# An antibody Fv against an Aquificaceae pterin-binding domain-containing protein

An arginine projected from a target strand, flanked by nonpolar side chains on one side and more positive charge on the other. The target was a pterin-binding domain-containing protein from Aquificaceae, possibly just one domain of it. Every structure and binding effect described here came from computation rather than experiment.

Target sequence: MIEEKDLKEGKEFLILGYESENNPVVQKLKSMGLKEGKRVRILMKNGRVYLLKVDNTRIVIDKNLFQLLKKEVH

Starting Fv: VH: EVKLVESGGGLVQPGGSRKLSCAASGFTFSDYDMAWVRQAPGKGPEWVAFIFRNGAFTYYADTVTGRFTISRENAKNTLYLEMSSLRSEDTAMYYCARLLFPGNEDSGLGYWGQGTSVTVSS VL: DVVMTQTPLSLPVSLGDQASISCRSSQSLLDSNGNNDLHWYLQKPGQSPKLLIYKASNRASGVPDRFSGSGSGTDFTLKISRVEAEDLGVYFCSQSFTGRITFGGGTKLEIK

Predicted complex (target, then binder):
């Protein structure tokens, strides 16, 4: 389990998959570029939403959607 | 042709307020993240504020947090910066800036307006 | 914040000379995909900055090939192979590795 302190601004993580593959919103997140095997950088966060960089693009998702991502921090 | 035109600058006393506007044309405004960047005389640029293309996320430099508010009206192709509690160190040329590519790529600040000058002096 | 340090502060040249400008960051700008989030801008007298090079080595549209960027991690270089009069101005490097974008203090390119 990845703790909140390990997901600071400037940190990168690898997407391992999703906590619930049956959730319809997962297909939307994948279509935005948040797919298994992608490396994501946390650019900024403000307690409710995350600004992420993946494949040199910027994506905003809220905290509950962010928590659906299975992540590996390095 | 991408065009960004700032307005609303001028002379203001310490503690005062000012609202800057940036009129955008020549591109689909709602596809792009935007920023305000300022430059004090003889110094390098300083990023001030960022706003996501749909307005859902804003973020500020520590030097202006709590005093400045970035906003946008996509229907009017206009970016704003509301400034309050102004200090002498806020004296600068203020530029409206757009990312080089639409929200699917982030490769620096590709386009800058001509700037509007704000001078904070008693 | 990431501190960007440029050298030299002033660079006098003759037309046709090669020019080289250095930028150093206080932390690595190299991401896990091999990209460096380092950009170069030119500000001509009386004008706003204009993007020249993005992600360390990619020329922006319309930028002549006499401009080239190189480097990785913390040390970056902008080179102009044959300086022309239109190249005069102040050059800035900038990082976007963090969401808190920062700029160097500038290098003034001028004709001696």
């Amino acid at each position: 389990m990845i703790e909140e302190k390990d997901l600071k601004e400037g940190k990168e993580f690898l997407i391992l998959g999703y906590e619930s593959e049956n959730n319809p919103v997962v297909q939307k997140l994948k279509s935005m570029g948040l797919k298994e095997g992608k490396r994501v950088r946390i650019l900024m966060k403000n307690g409710r939403v995350y600004l992420l960089k993946v494949d040199n693009t910027r994506i905003v998702i809220d905290k509950n959607l962010f928590q659906l991502l299975k992540k590996e921090v390095h | 042709e991408v065009k960004l035109v700032e307005s609303g600058g001028g002379l203001v006393q310490p503690g005062g307020s000012r609202k800057l506007s940036c009129a955008a044309s020549g591109f689909t405004f709602s596809d792009y993240d935007m920023a305000w960047v300022r430059q004090a005389p003889g110094k390098g640029p300083e990023w001030v504020a960022f706003i996501f293309r749909n307005g859902a996320f804003t973020y500020y430099a520590d030097t202006v947090t709590g005093r400045f508010t970035i906003s946008r009206e996509n229907a009017k192709n206009t970016l704003y910066l509301e400034m309050s509690s102004l200090r002498s160190e806020d004296t600068a040329m203020y530029y409206c800036a757009r990312l080089l590519f639409p929200g699917n790529e982030d490769s620096g600040l590709g386009y800058w307006g001509q700037g509007t000058s704000v001078t904070v002096s008693s | 914040d990431v501190v960007m340090t440029q050298t030299p502060l002033s660079l006098p040249v003759s037309l046709g000379d090669q020019a080289s400008i250095s930028c150093r960051s206080s932390q690595s700008l190299l991401d896990s995909n091999g990209n460096n989030d380092l950009h170069w801008y030119l500000q001509k007298p009386g004008q706003s900055p204009k993007l020249l090079i993005y992600k360390a080595s990619n020329r922006a549209s319309g930028v002549p090939d006499r401009f080239s960027g190189s480097g990785s991690g913390t040390d970056f270089t902008l080179k102009i192979s044959r300086v022309e009069a239109e190249d005069l101005g102040v050059y800035f490097c900038s990082q976007s590795f963090t969401g808190r974008i920062t700029f160097g203090g500038g290098t003034k390119l001028e004709i001696k």

Numbering runs sequentially along each chain. Initially, heavy F50, F52 and F57 covered a patch formed by target M44, V49, L51 and V60. Heavy D106 paired with target K53 and that arginine, R58, while light D31 and D37 paired with target R41. Each variant added one mutation to the baseline, the best design so far.

## The light loops and heavy CDR-H1

The first mutation was R to D at light position 100, in CDR-L3, where the arginine grazed target E9. Judged against the baseline, the variant's predicted hold was looser. It had no reliable pose, perhaps because an acid now faced another acid.

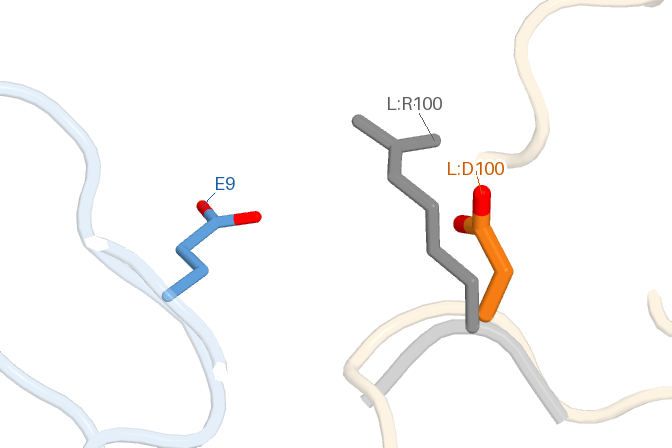
Light R to D at position 100 near target E9, overlaid on the earlier pose, with the old side chain gray, the new one orange and target residues blue. Here and below, any dashes link polar atoms that lie close in one sampled model; the text goes by what most predictions agree on, which may be fewer bonds.

Light S32, in CDR-L1, rested against target R39. Applied here, S to K at position 32 was predicted to be detrimental to binding. The complex could not be modelled confidently; a long, positive side chain may have been unwelcome beside an arginine.

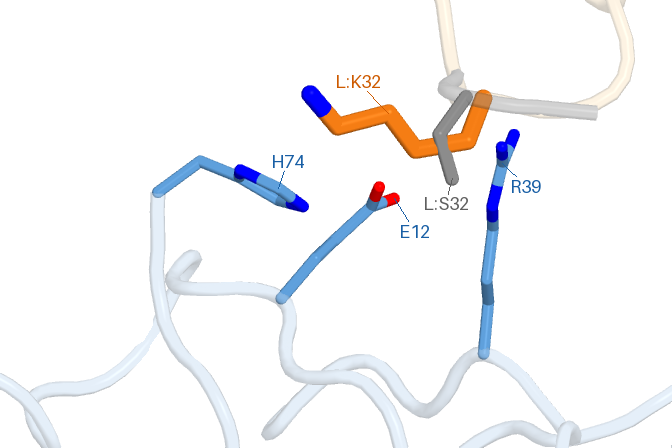
Light S to K at position 32, with target E12, R39 and H74.

Heavy D33, in CDR-H1, lay at the edge of contact with target R58. Under D to N at position 33, computed binding was worse, and the pose became uncertain. Asparagine keeps the shape but drops the charge, suggesting that even this distant attraction mattered.

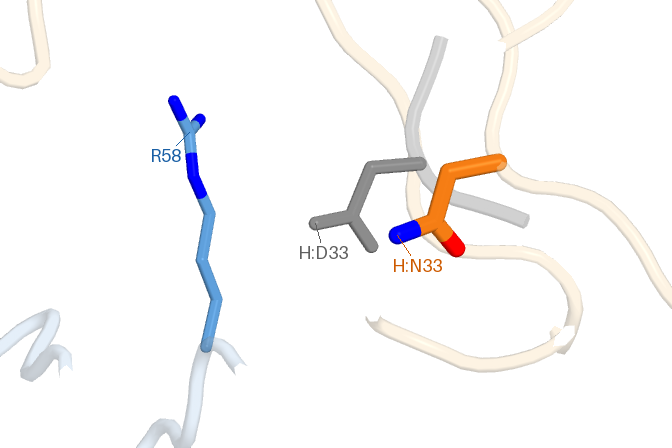
Heavy D to N at position 33, with target R58.

## The rim near target N56 and E9

Heavy S107, in CDR-H3, hydrogen-bonded to target N56. As a result of S to Y at position 107, predicted affinity was essentially neither gained nor lost. Tyrosine found no lasting partner, so the serine's bond was probably dispensable. The baseline kept serine.

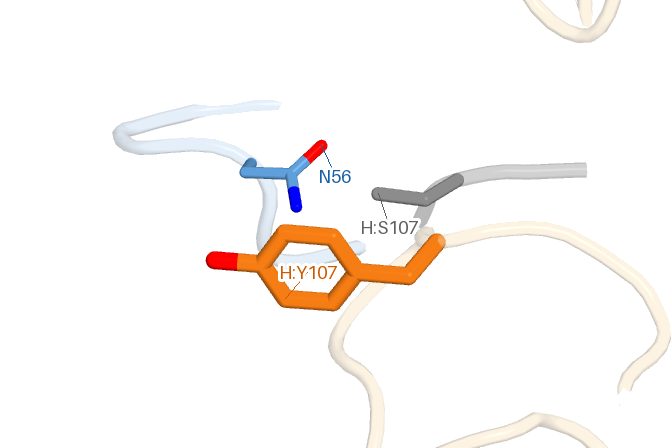
Heavy S to Y at position 107, with target N56.

Next came R to L at light position 100, again replacing the arginine that brushed target E9. The modelled hold was far looser than the baseline's, with no dependable pose. Leucine adds no negative charge, so repulsion alone could not explain both substitutions; losing the arginine itself seemed costly.

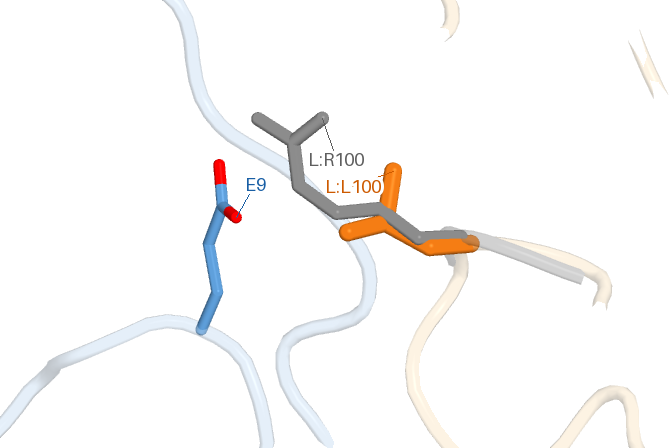
Light R to L at position 100, overlaid on the earlier pose near target E9.

Heavy Y59, in CDR-H2, hydrogen-bonded to target E9 and lay against target M44. Y to E at position 59 was predicted to be beneficial, and this variant became the baseline. Glutamate still touched M44 but sat near the like charge of E9, which hardly explained a gain.

Changes elsewhere may have: heavy W47 reached target M44, and heavy R53 bonded to the target R58 backbone, although heavy N104 and light S32 lost their packing on target T57 and R39, respectively.

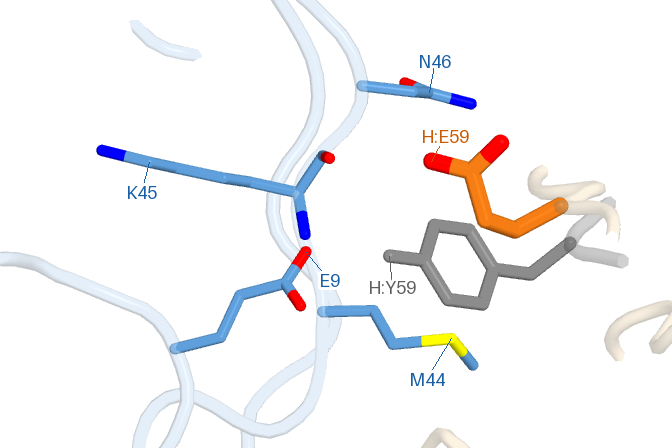
Heavy Y to E at position 59, with target E9, M44, K45 and N46.

## Around target R58, E9 and R41

In this baseline, heavy D33 pressed against target R58 and formed a salt bridge with it. Under D to L at position 33, predicted binding was much worse. No trustworthy pose emerged, plausibly because leucine could not complement the arginine's charge.

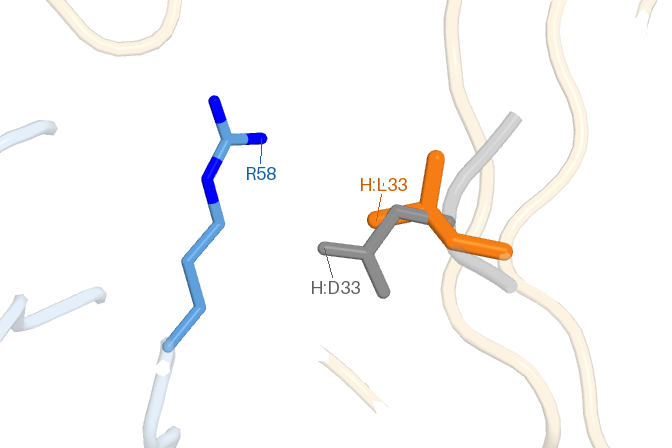
Heavy D to L at position 33, with target R58.

Light R100 now formed a salt bridge with target E9 and packed against both E9 and target M44. As a result of R to S at position 100, computed affinity was lost. Serine hydrogen-bonded to E9, and light G99 gained a backbone bond with target L43. These apparently could not offset the missing charge and reach, or the lost contacts of heavy D106 with target R58 and heavy F57 with target N46.

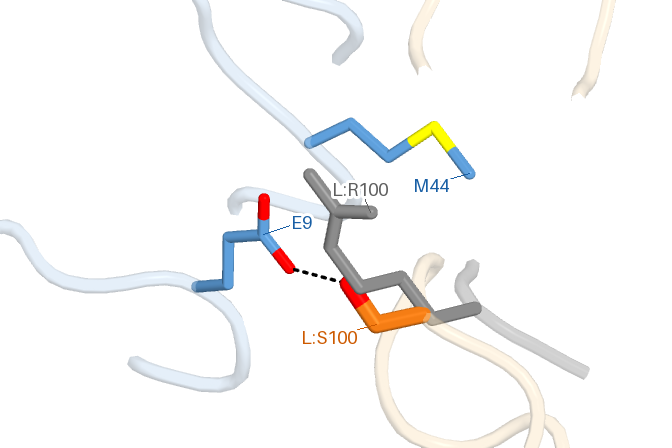
Light R to S at position 100, with target E9 and M44.

R to N at light position 100 replaced the same arginine, spanning target E9 and M44, with an amide. The predicted hold was far looser than the baseline's, and the pose was unresolved. Polarity alone seemed insufficient, though the contacts did not explain why asparagine fared worse than serine.

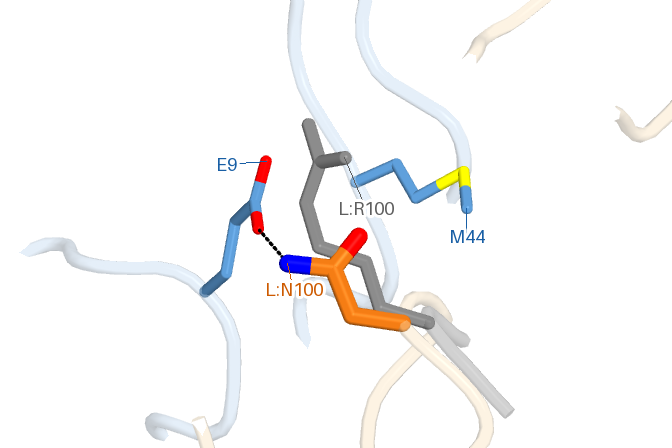
Light R to N at position 100, with target E9 and M44.

Light F97, in CDR-L3, leaned on target G10 and R41. Applied here, F to V at position 97 was predicted to be roughly neutral and was not retained. Valine lost that packing, but its backbone bonded to R41, and light G99 made a backbone bond with target L43. Main-chain bonding may have compensated for the ring.

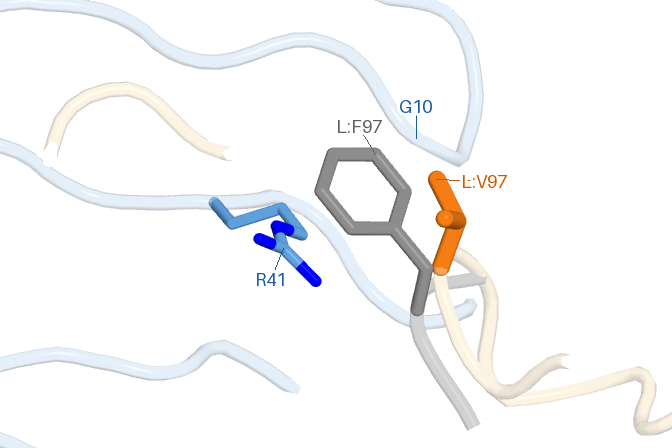
Light F to V at position 97, with target G10 and R41.

D to N at heavy position 33 was then revisited, with the aspartate now salt-bridged to target R58. Under this mutation, modelled binding was much worse, with no credible pose. The penalty exceeded the earlier one, consistent with a charge that mattered more once closely paired.

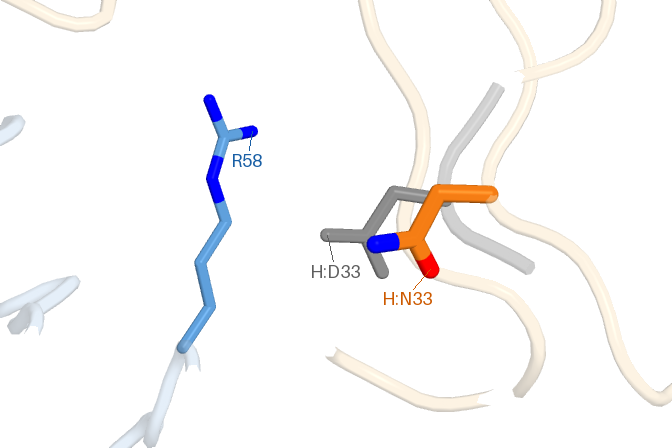
Heavy D to N at position 33 in the E59 background, with target R58.

Light D37, in CDR-L1, formed salt bridges with target R41 and K53. With D to S at position 37, predicted affinity was about unchanged, and the baseline stood. Serine only skimmed R41, but heavy D106 switched from target R58 to R41, and light S32 gained a backbone hydrogen bond to target E12. Light D31 approached the like charge of E12, while light K55 left that of target K53. This reshuffling probably absorbed the loss.

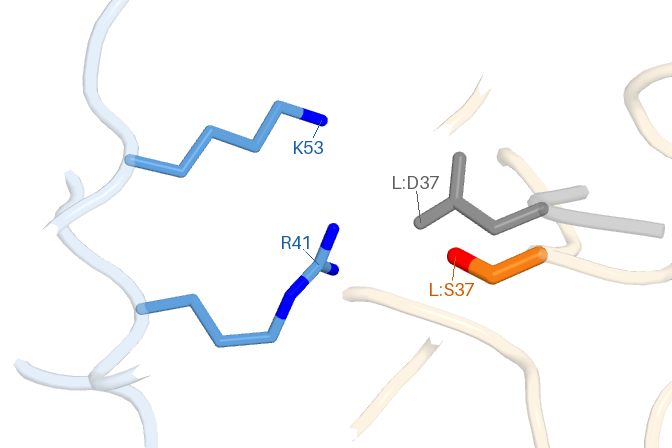
Light D to S at position 37, with target R41 and K53.

## Heavy CDR-H3 and CDR-H2

Heavy N104, in CDR-H3, made only glancing contact with target N56 and T57 before the mutation N to G at position 104. Judged against the baseline, the predicted hold was firmer, and glycine was carried forward. Its backbone hydrogen-bonded to that of target R58, and heavy F50 gained packing on R58. Glycine's small size and flexibility likely let the loop settle against the strand.

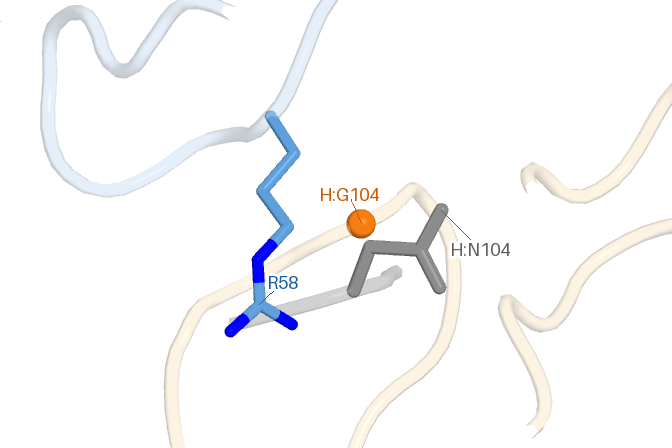
Heavy N to G at position 104, with target R58.

Heavy E59 still touched target M44 near target E9. Reverting it, E to Y at position 59, was predicted to be detrimental. Tyrosine packed on target M44 and L51, and light S32 regained target R39. However, heavy W47 and F50 lost M44, and heavy F57 lost target Y50. The W47 contact had now come and gone with glutamate, suggesting that the slimmer side chain let neighboring rings pack better.

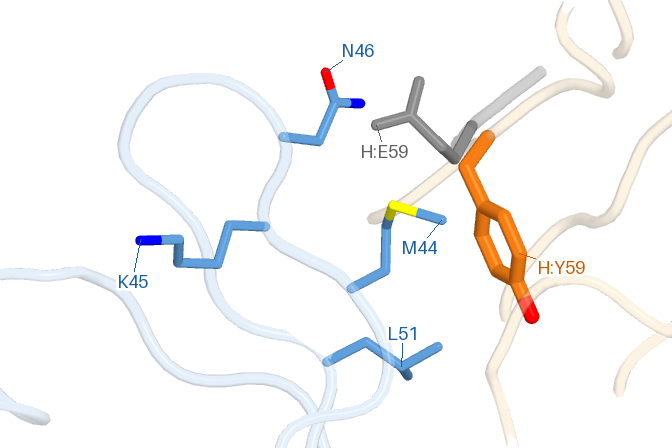
Heavy E to Y at position 59, with target M44, K45, N46 and L51.

Heavy L99, in CDR-H3, lay against target R58. Under L to D at position 99, computed binding was better, and this variant became the baseline. Aspartate formed a salt bridge with R58, probably suiting its charged tip better than a hydrocarbon had.

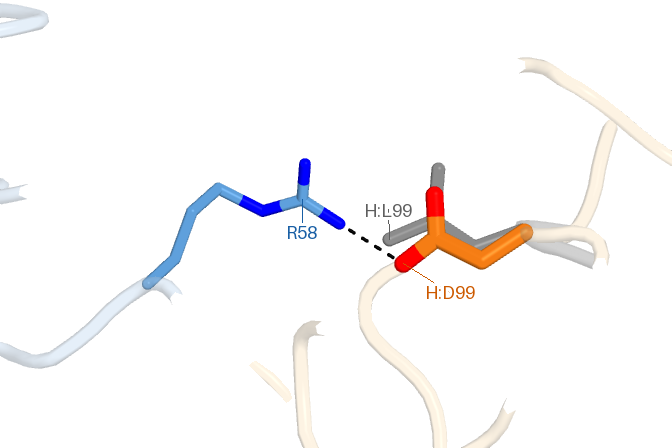
Heavy L to D at position 99, with target R58.

## The CDR-L1 edge

Light N33 had no consistent target partner. As a result of N to K at position 33, predicted affinity was lost. Lysine did form a salt bridge with target D55, so the contacts did not explain the decline. Adding positive charge near a largely basic surface may have cost more than the pairing returned.

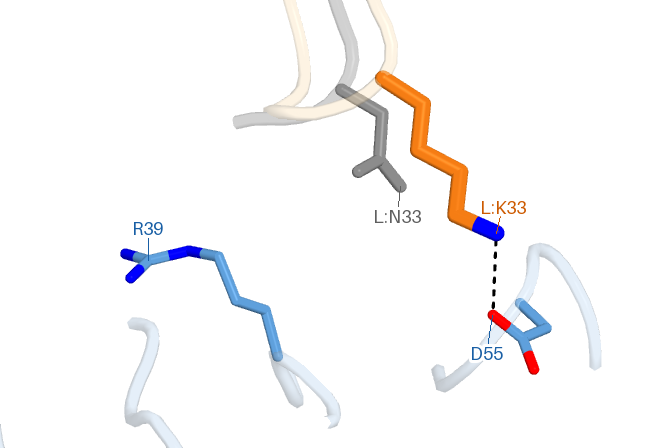
Light N to K at position 33, with target R39 and D55.

## The whole interface

The best design carried three heavy-chain mutations: Y to E at position 59, N to G at position 104 and L to D at position 99. Its interface was modelled confidently, and its predicted binding was far better than at the start.

Final Fv: VH: EVKLVESGGGLVQPGGSRKLSCAASGFTFSDYDMAWVRQAPGKGPEWVAFIFRNGAFTEYADTVTGRFTISRENAKNTLYLEMSSLRSEDTAMYYCARDLFPGGEDSGLGYWGQGTSVTVSS VL: DVVMTQTPLSLPVSLGDQASISCRSSQSLLDSNGNNDLHWYLQKPGQSPKLLIYKASNRASGVPDRFSGSGSGTDFTLKISRVEAEDLGVYFCSQSFTGRITFGGGTKLEIK

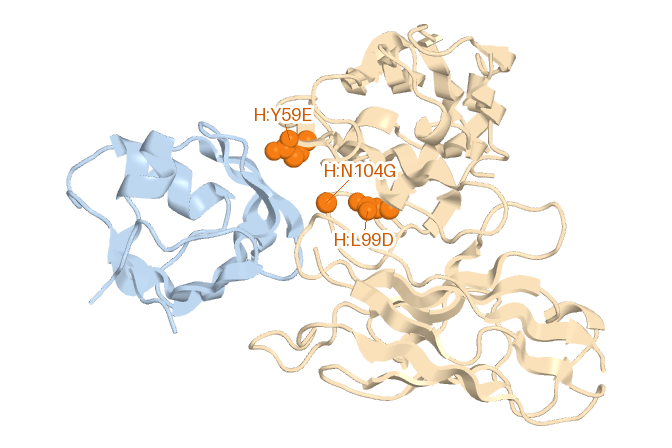
The final complex, with the target pale blue, the binder pale orange and side chains differing from the start as orange spheres.

The predictions favored surrounding target R58 with acids, at heavy positions 33, 99 and 106, while heavy G104 and R53 bonded to its backbone. Heavy W47, F50, F52 and F57 covered the nonpolar patch around target M44 and L51, though these rings were never mutated. Beside them, heavy position 59 favored glutamate over tyrosine. Target E9 and M44 were best served by a long, positive arginine at light position 100.

Heavy position 107 and light positions 37 and 97 each tolerated the substitution tried. The predictions argued against neutralizing heavy D33, replacing light R100, or putting lysine at light position 32 or 33.